Interviewer: The target is the molybdopterin synthase sulfur carrier subunit from Xanthomonadales.

Its sequence: MSVTVTVLYFASLREAAGIEREQVQTAAADLRALYAELDARHGLRWPSQRLRVAVDGAFVGWDDALREGSEVVFIPPVSGG

The starting nanobody, numbered sequentially along the chain: EVQLVESGGGLVQAGGSLRLSCAASGFTGIFDSMDWYRQAPGKQRVVVASIFGGGRTVYSNSVKGRFTISRDNAKNTVYLQMNSLKPEDTAVYYCAAYYYDPSTGIFYTYWGQGTQVTVSS

Here is the predicted structure of the unmutated complex.
Amino acid sequence: MSVTVTVLYFASLREAAGIEREQVQTAAADLRALYAELDARHGLRWPSQRLRVAVDGAFVGWDDALREGSEVVFIPPVSGG
Amino acid sequence: EVQLVESGGGLVQAGGSLRLSCAASGFTGIFDSMDWYRQAPGKQRVVVASIFGGGRTVYSNSVKGRFTISRDNAKNTVYLQMNSLKPEDTAVYYCAAYYYDPSTGIFYTYWGQGTQVTVSS
Repeated sequence: MSVTVTVLYFASLREAAGIEREQVQTAAADLRALYAELDARHGLRWPSQRLRVAVDGAFVGWDDALREGSEVVFIPPVSGG
Repeated sequence: EVQLVESGGGLVQAGGSLRLSCAASGFTGIFDSMDWYRQAPGKQRVVVASIFGGGRTVYSNSVKGRFTISRDNAKNTVYLQMNSLKPEDTAVYYCAAYYYDPSTGIFYTYWGQGTQVTVSS
């Protein structure tokens, strides 16, 4: 079972991914699994524990399921370093 | 020195509206994001809304449809238009700004001092 989502990267995540957005077809069960898949693909800088995630313009939980056609945004950490 | 100064808080009746402003000084670029957080009495500070350098916005579910974040790049100012206010929205509202410097790899976080919003029934 796979879904297609649009993923947006900002700030340090955009720099690491080298792209601002992409369409992703994935069998990931939740947003945590999706991020792990994309981290493996792009070499993203941050573990998911340091980030926030949003779907269709609303902050959500990492254990929330993906929905077909949704827009997923990974938001870099609030503290610098 | 980067400083964020919030204004526009106050006392308002349920169903009313307020507009918060956060003016940034001492920064000559565009922040990667500017956010509004709030902290209700006895609660942890939580994000309410974010606006990114490209203009995309994100909201917490509790305020989506009622609050609108926006910015004025010429004034380096972010706003939070709060409509249909509820007693549950009572909190200190904080502005935050984030900048990632790709030349050094350092991520900077700046916070304002907060502005009180009180919504009476």

Designer: Every structure and outcome here is computed, and none is measured.

Interviewer: The first candidate changes the binder's Y to N at position 100, in CDR3. What happens?

Designer: Y100 rests against the target's A11, S12 and E15. With asparagine, the modelled interaction gets weaker. No reliable pose emerges, though a small amide probably covers less of that patch.

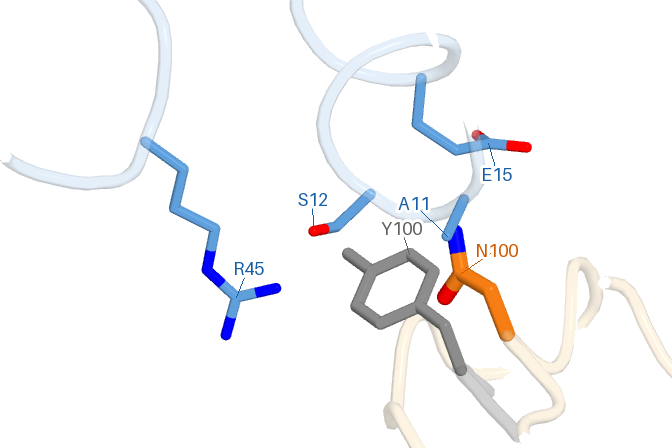
Y to N at position 100, with the old side chain gray, the new one orange and target A11, S12, E15 and R45 blue. These views use one predicted model apiece and draw its polar contacts as dashes; a bond that most other predictions lack is treated as absent in the text.

Interviewer: And T to D at position 109, also in CDR3?

Designer: T109 touches target V78 and hydrogen-bonds to its backbone. The candidate ranks worse than the start, and its placement is uncertain. A charge may be unwelcome beside that valine.

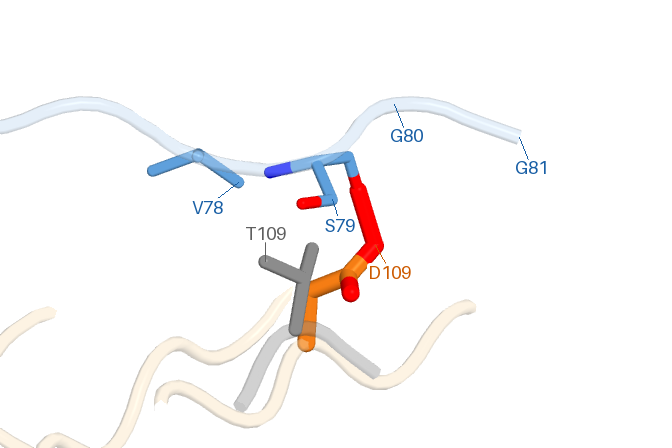
T to D at position 109, near target V78 through G81.

Interviewer: What about Y to L at position 98 together with T to S at position 109?

Designer: Both original CDR3 residues contact target V78. The pair brings a predicted gain and becomes the running best. L98 keeps that contact, while S109 hydrogen-bonds to both the backbone and side chain of target S79. Binder F107 also picks up target A11, S12 and P76. Smaller side chains may let the loop settle closer, but neither substitution can take the credit alone.

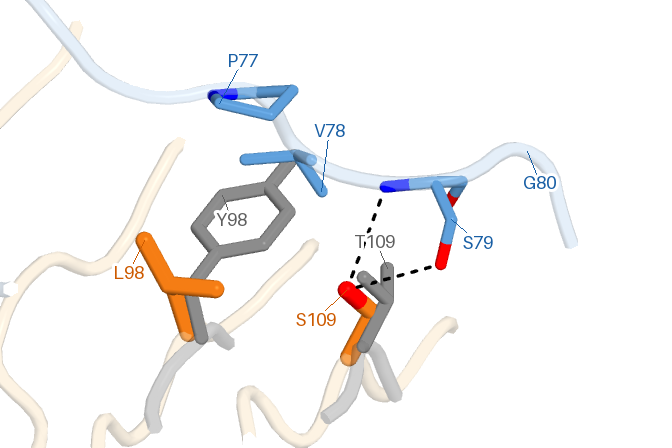
Y to L at position 98 and T to S at position 109, near target P77 through G80.

Interviewer: How does Y to L at position 100 fare?

Designer: Y100 now hydrogen-bonds to target E15 on top of its earlier contacts. Predicted affinity falls sharply with leucine, leaving no dependable pose. Hydrophobicity alone seems insufficient here.

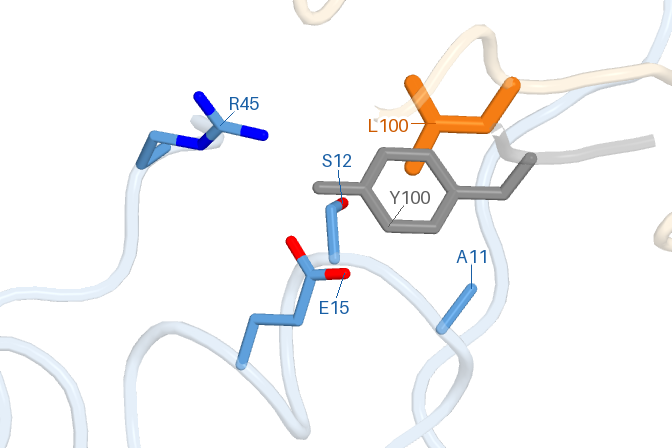
Y to L at position 100, beside target A11, S12 and E15.

Interviewer: And S to W at position 50, in CDR2?

Designer: S50 only grazes target F59. Tryptophan is predicted to be deleterious. The complex is poorly defined, perhaps because the large ring lacks room.

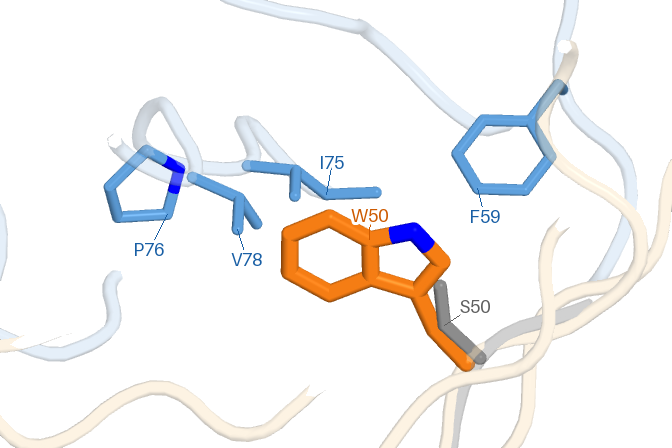
S to W at position 50, near target F59, I75, P76 and V78.

Interviewer: What does V to T at position 58 do?

Designer: This CDR2 valine nestles against target A54, G57, A58 and F59. The predicted loss is large, with no convincing pose. Threonine has nearly the same shape, so the likely cost is burying a hydroxyl in a nonpolar spot.

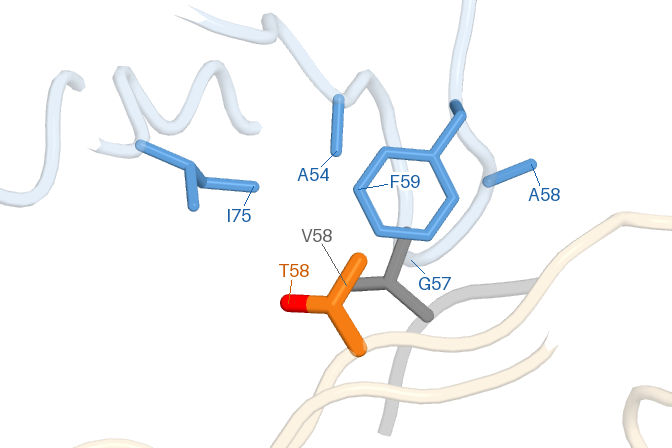
V to T at position 58, among target A54, G57, A58 and F59.

Interviewer: What about Y to F at position 100?

Designer: The tyrosine covers target A11, S12 and E15 and hydrogen-bonds to the glutamate. Phenylalanine is predicted to be neutral, so Y100 stays. The ring keeps all three neighbours, although the hydrogen bond goes and binder F107 leaves target A11. The ring apparently matters more than its hydroxyl.

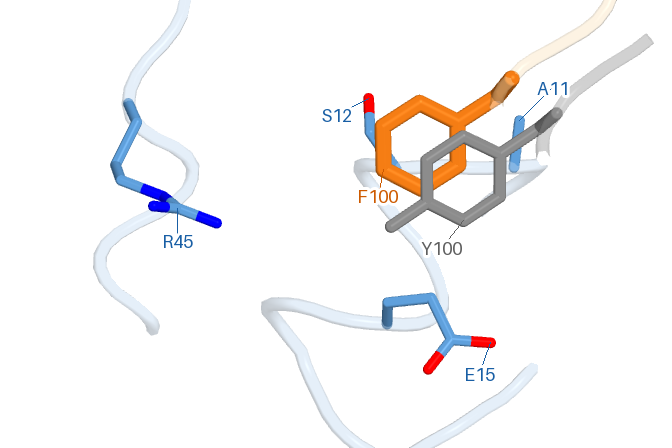
Y to F at position 100, beside target A11, S12 and E15.

Interviewer: And V to H at position 58?

Designer: Valine fills the spot by target A54, G57, A58 and F59. Histidine ranks far worse and cannot be placed reliably. It is probably too bulky and polar there.

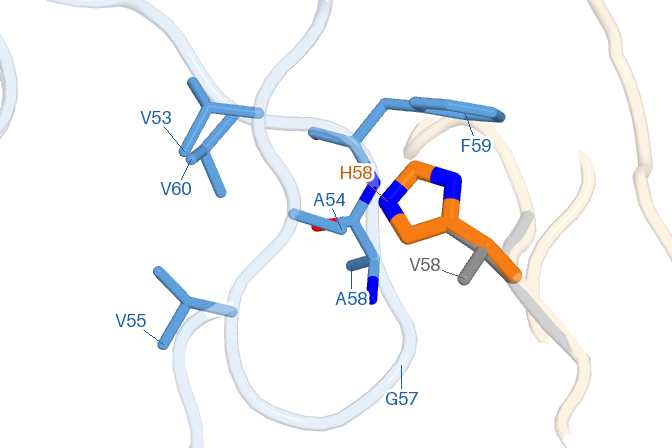
V to H at position 58, overlaid on the earlier design's pose, with target A54, G57, A58 and F59.

Interviewer: How about Y to M at position 100?

Designer: This removes the ring lying on target A11, S12 and E15, and predicted affinity falls. No clear pose results; a flexible chain may be a poor stand-in for a flat, rigid surface.

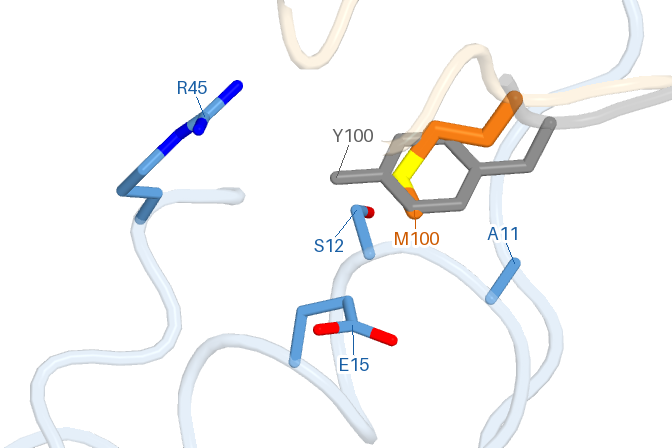
Y to M at position 100, beside target A11, S12 and E15.

Interviewer: Suppose CDR2 takes F to Y at position 52 and Y to R at position 59?

Designer: F52 sits on target F10 and I75, while Y59 pairs backbone to backbone with target G57 and F59. The modelled interaction gets weaker. R59 preserves the pairing, Y52 adds target V73, and binder F107 loses target A11. The new hydroxyl may suit its greasy surroundings poorly, but this candidate cannot separate the two substitutions.

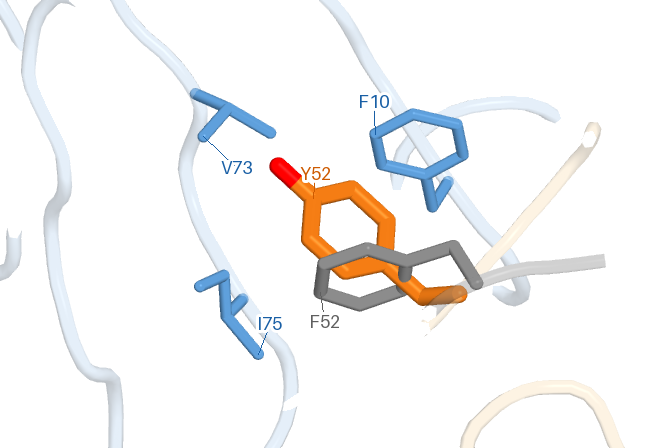
F to Y at position 52, with target F10, V73 and I75.

Interviewer: And S to Y at position 50?

Designer: Serine makes only glancing contact with target F59. Tyrosine ranks worse, although it lies against target F59 and I75 and binder R56 is no longer close to the like-charged target R21. The contacts do not explain this result.

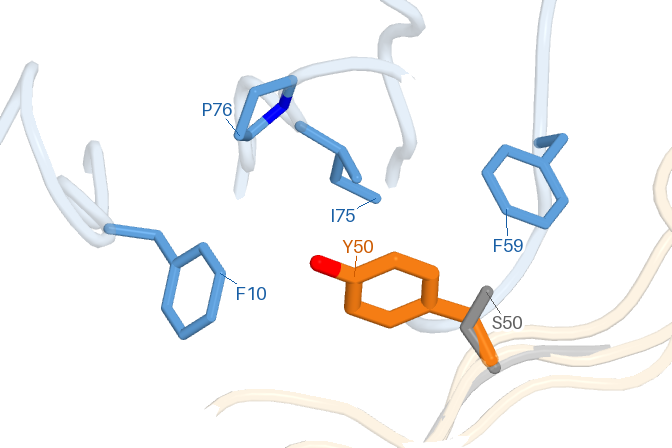
S to Y at position 50, near target F10, F59, I75 and P76.

Interviewer: What happens with S to I at position 33, in CDR1?

Designer: S33 has no consistent partner on the target. Predicted affinity rises sharply, making this the running best. I33 just brushes target I75 and P76, and the binder's framework R45 gains a hydrogen bond to the backbone of target G81. Isoleucine may suit that nonpolar edge or steady its loop, though such light contact hardly explains so large an effect.

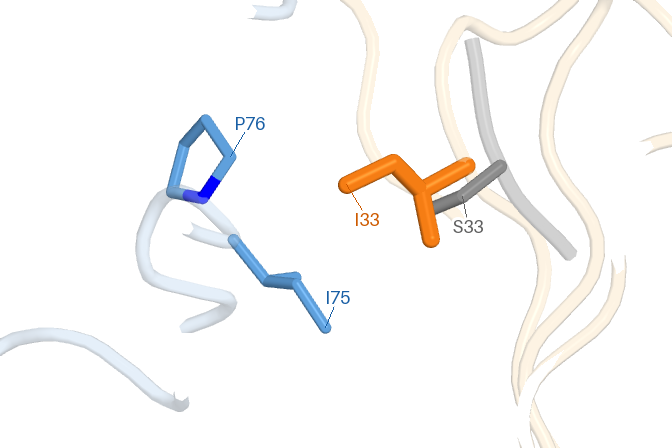
S to I at position 33, near target I75 and P76.

Interviewer: What about D to W at position 35 with Y to T at position 59?

Designer: D35, in CDR1, forms a salt bridge with target R52, and Y59 makes backbone bonds to target G57 and F59. The result is a large predicted loss with no trustworthy pose. Losing the bridge is a plausible cause, but either substitution could contribute.

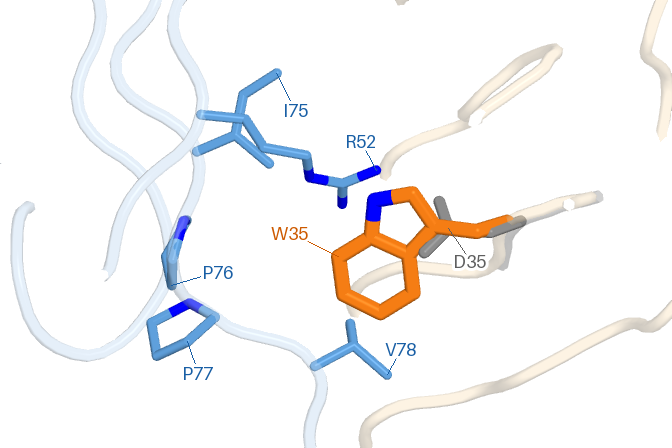
D to W at position 35, overlaid on the earlier design's pose, with target R52 and I75 through V78.

Interviewer: And F to Y at position 52 by itself?

Designer: F52 still contacts target F10 and I75. The candidate ranks far worse. Y52 keeps target F10 but trades I75 for V73, suggesting that the hydroxyl shifts the ring on this hydrophobic surface.

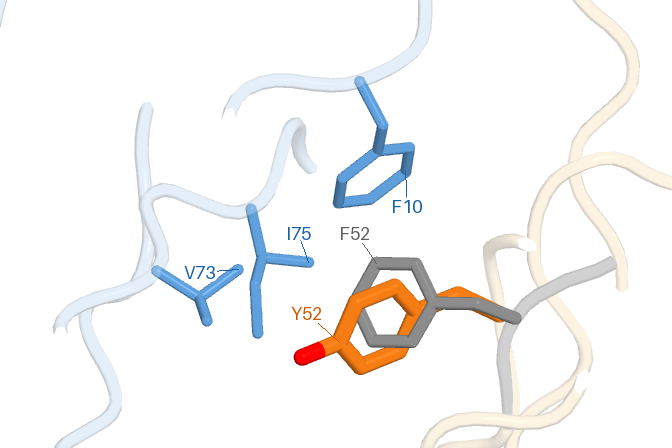
F to Y at position 52, with target F10, V73 and I75.

Interviewer: How does Y to V at position 100 do?

Designer: Tyrosine spans target A11, S12 and E15, hydrogen-bonding to the last. The modelled interaction gets much weaker. Valine reaches only target A11, and binder F107 and S109 lose their packing against target P76 and S79, respectively. A salt bridge gained between binder D32 and target R14 apparently cannot offset the lost coverage.

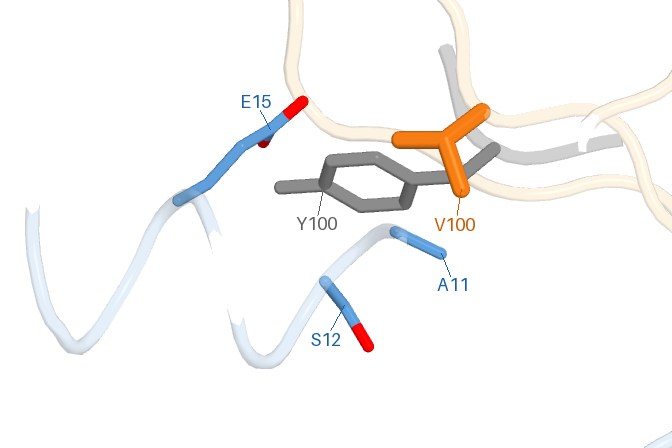
Y to V at position 100, beside target A11, S12 and E15.

Interviewer: And D to I at position 35?

Designer: The aspartate pairs with target R52. Isoleucine is predicted to be strongly deleterious, and the binder finds no settled placement. This single substitution supports the idea that the arginine needs an opposite charge nearby.

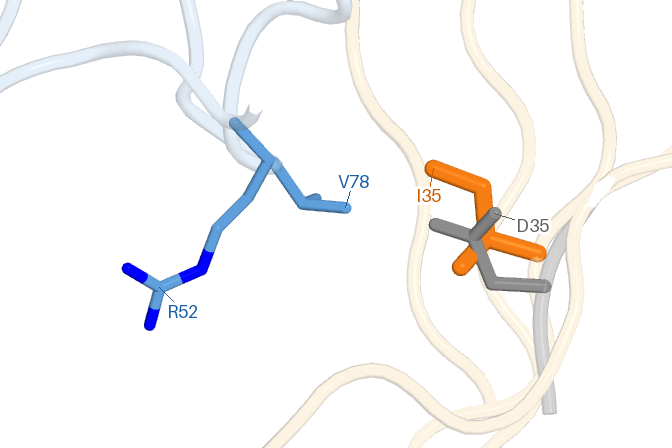
D to I at position 35, near target R52 and V78.

Interviewer: What about S to V at position 50 plus Y to T at position 100?

Designer: S50 skims target R52 and F59, while Y100 covers target A11, S12 and E15. The candidate ranks about level, so neither substitution is kept. V50 leans on target F59; T100 touches target A11 and E15 and hydrogen-bonds to the S12 backbone. Elsewhere, binder D32 and Y37 gain contacts while R45, K64 and F107 lose some. Threonine's hydrogen bond may help replace the ring, or V50 may mask a loss.

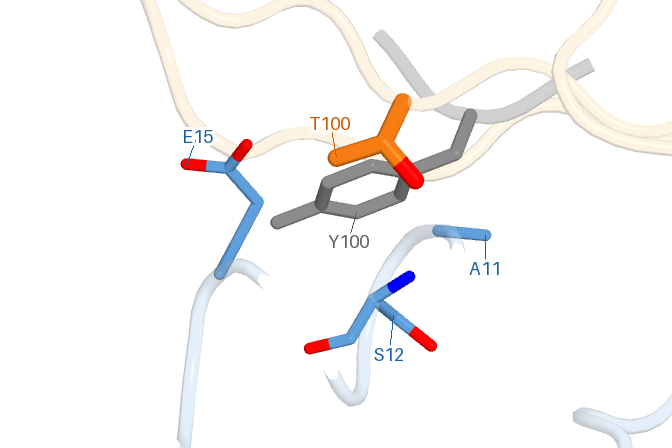
Y to T at position 100, beside target A11, S12 and E15.

Interviewer: And F to D at position 107, in CDR3?

Designer: F107 lies against target A11, S12, W46 and P76. Aspartate gives a large predicted gain and becomes the running best. It hydrogen-bonds to the backbone and side chain of target S12, and binder D32 regains contact with target A11. A carboxylate probably satisfies the donors on that helical serine as a phenyl ring cannot.

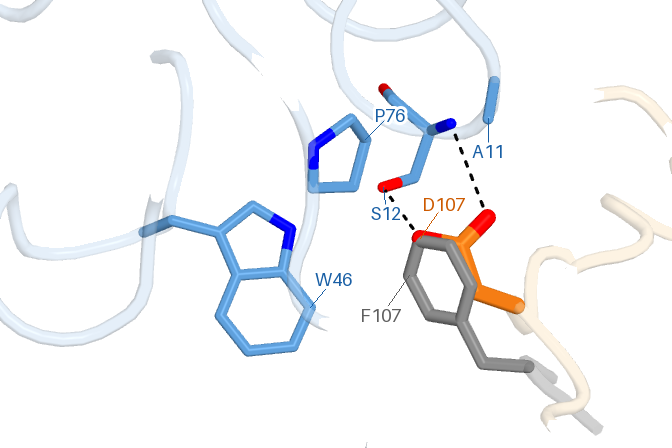
F to D at position 107, with target A11, S12, W46 and P76.

Interviewer: Which design ranks best overall?

Designer: The one carrying I33, L98, D107 and S109. It ranks far better than the start, and its interface is confidently predicted.

Its sequence: EVQLVESGGGLVQAGGSLRLSCAASGFTGIFDIMDWYRQAPGKQRVVVASIFGGGRTVYSNSVKGRFTISRDNAKNTVYLQMNSLKPEDTAVYYCAALYYDPSTGIDYSYWGQGTQVTVSS

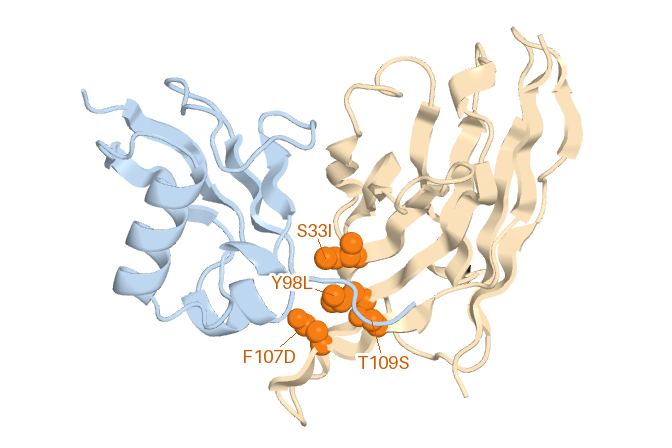
The final complex, with the target pale blue, the binder pale orange and side chains that differ from the start as orange spheres.

Interviewer: What does this target want from a binder?

Designer: The predictions favor nonpolar side chains in CDR2: F52 on target F10 and I75, and compact V58 against target A54 and F59, beside the backbone pairing of binder Y59. They favor aspartates at position 35, facing target R52, and position 107, facing target S12, along with isoleucine at position 33.

Position 100 does well with tyrosine or phenylalanine over target A11, S12 and E15; threonine holds level too, but is seen only alongside binder V50. Binder L98 and S109, favored as a pair, join framework R45 and W111 in holding the target's tail from V78 to G81.

In the binder, the predictions argue against polar groups at position 58, a hydroxyl on the ring at 52, large aromatics at 50, a negative charge at 109 and removal of the charge at 35.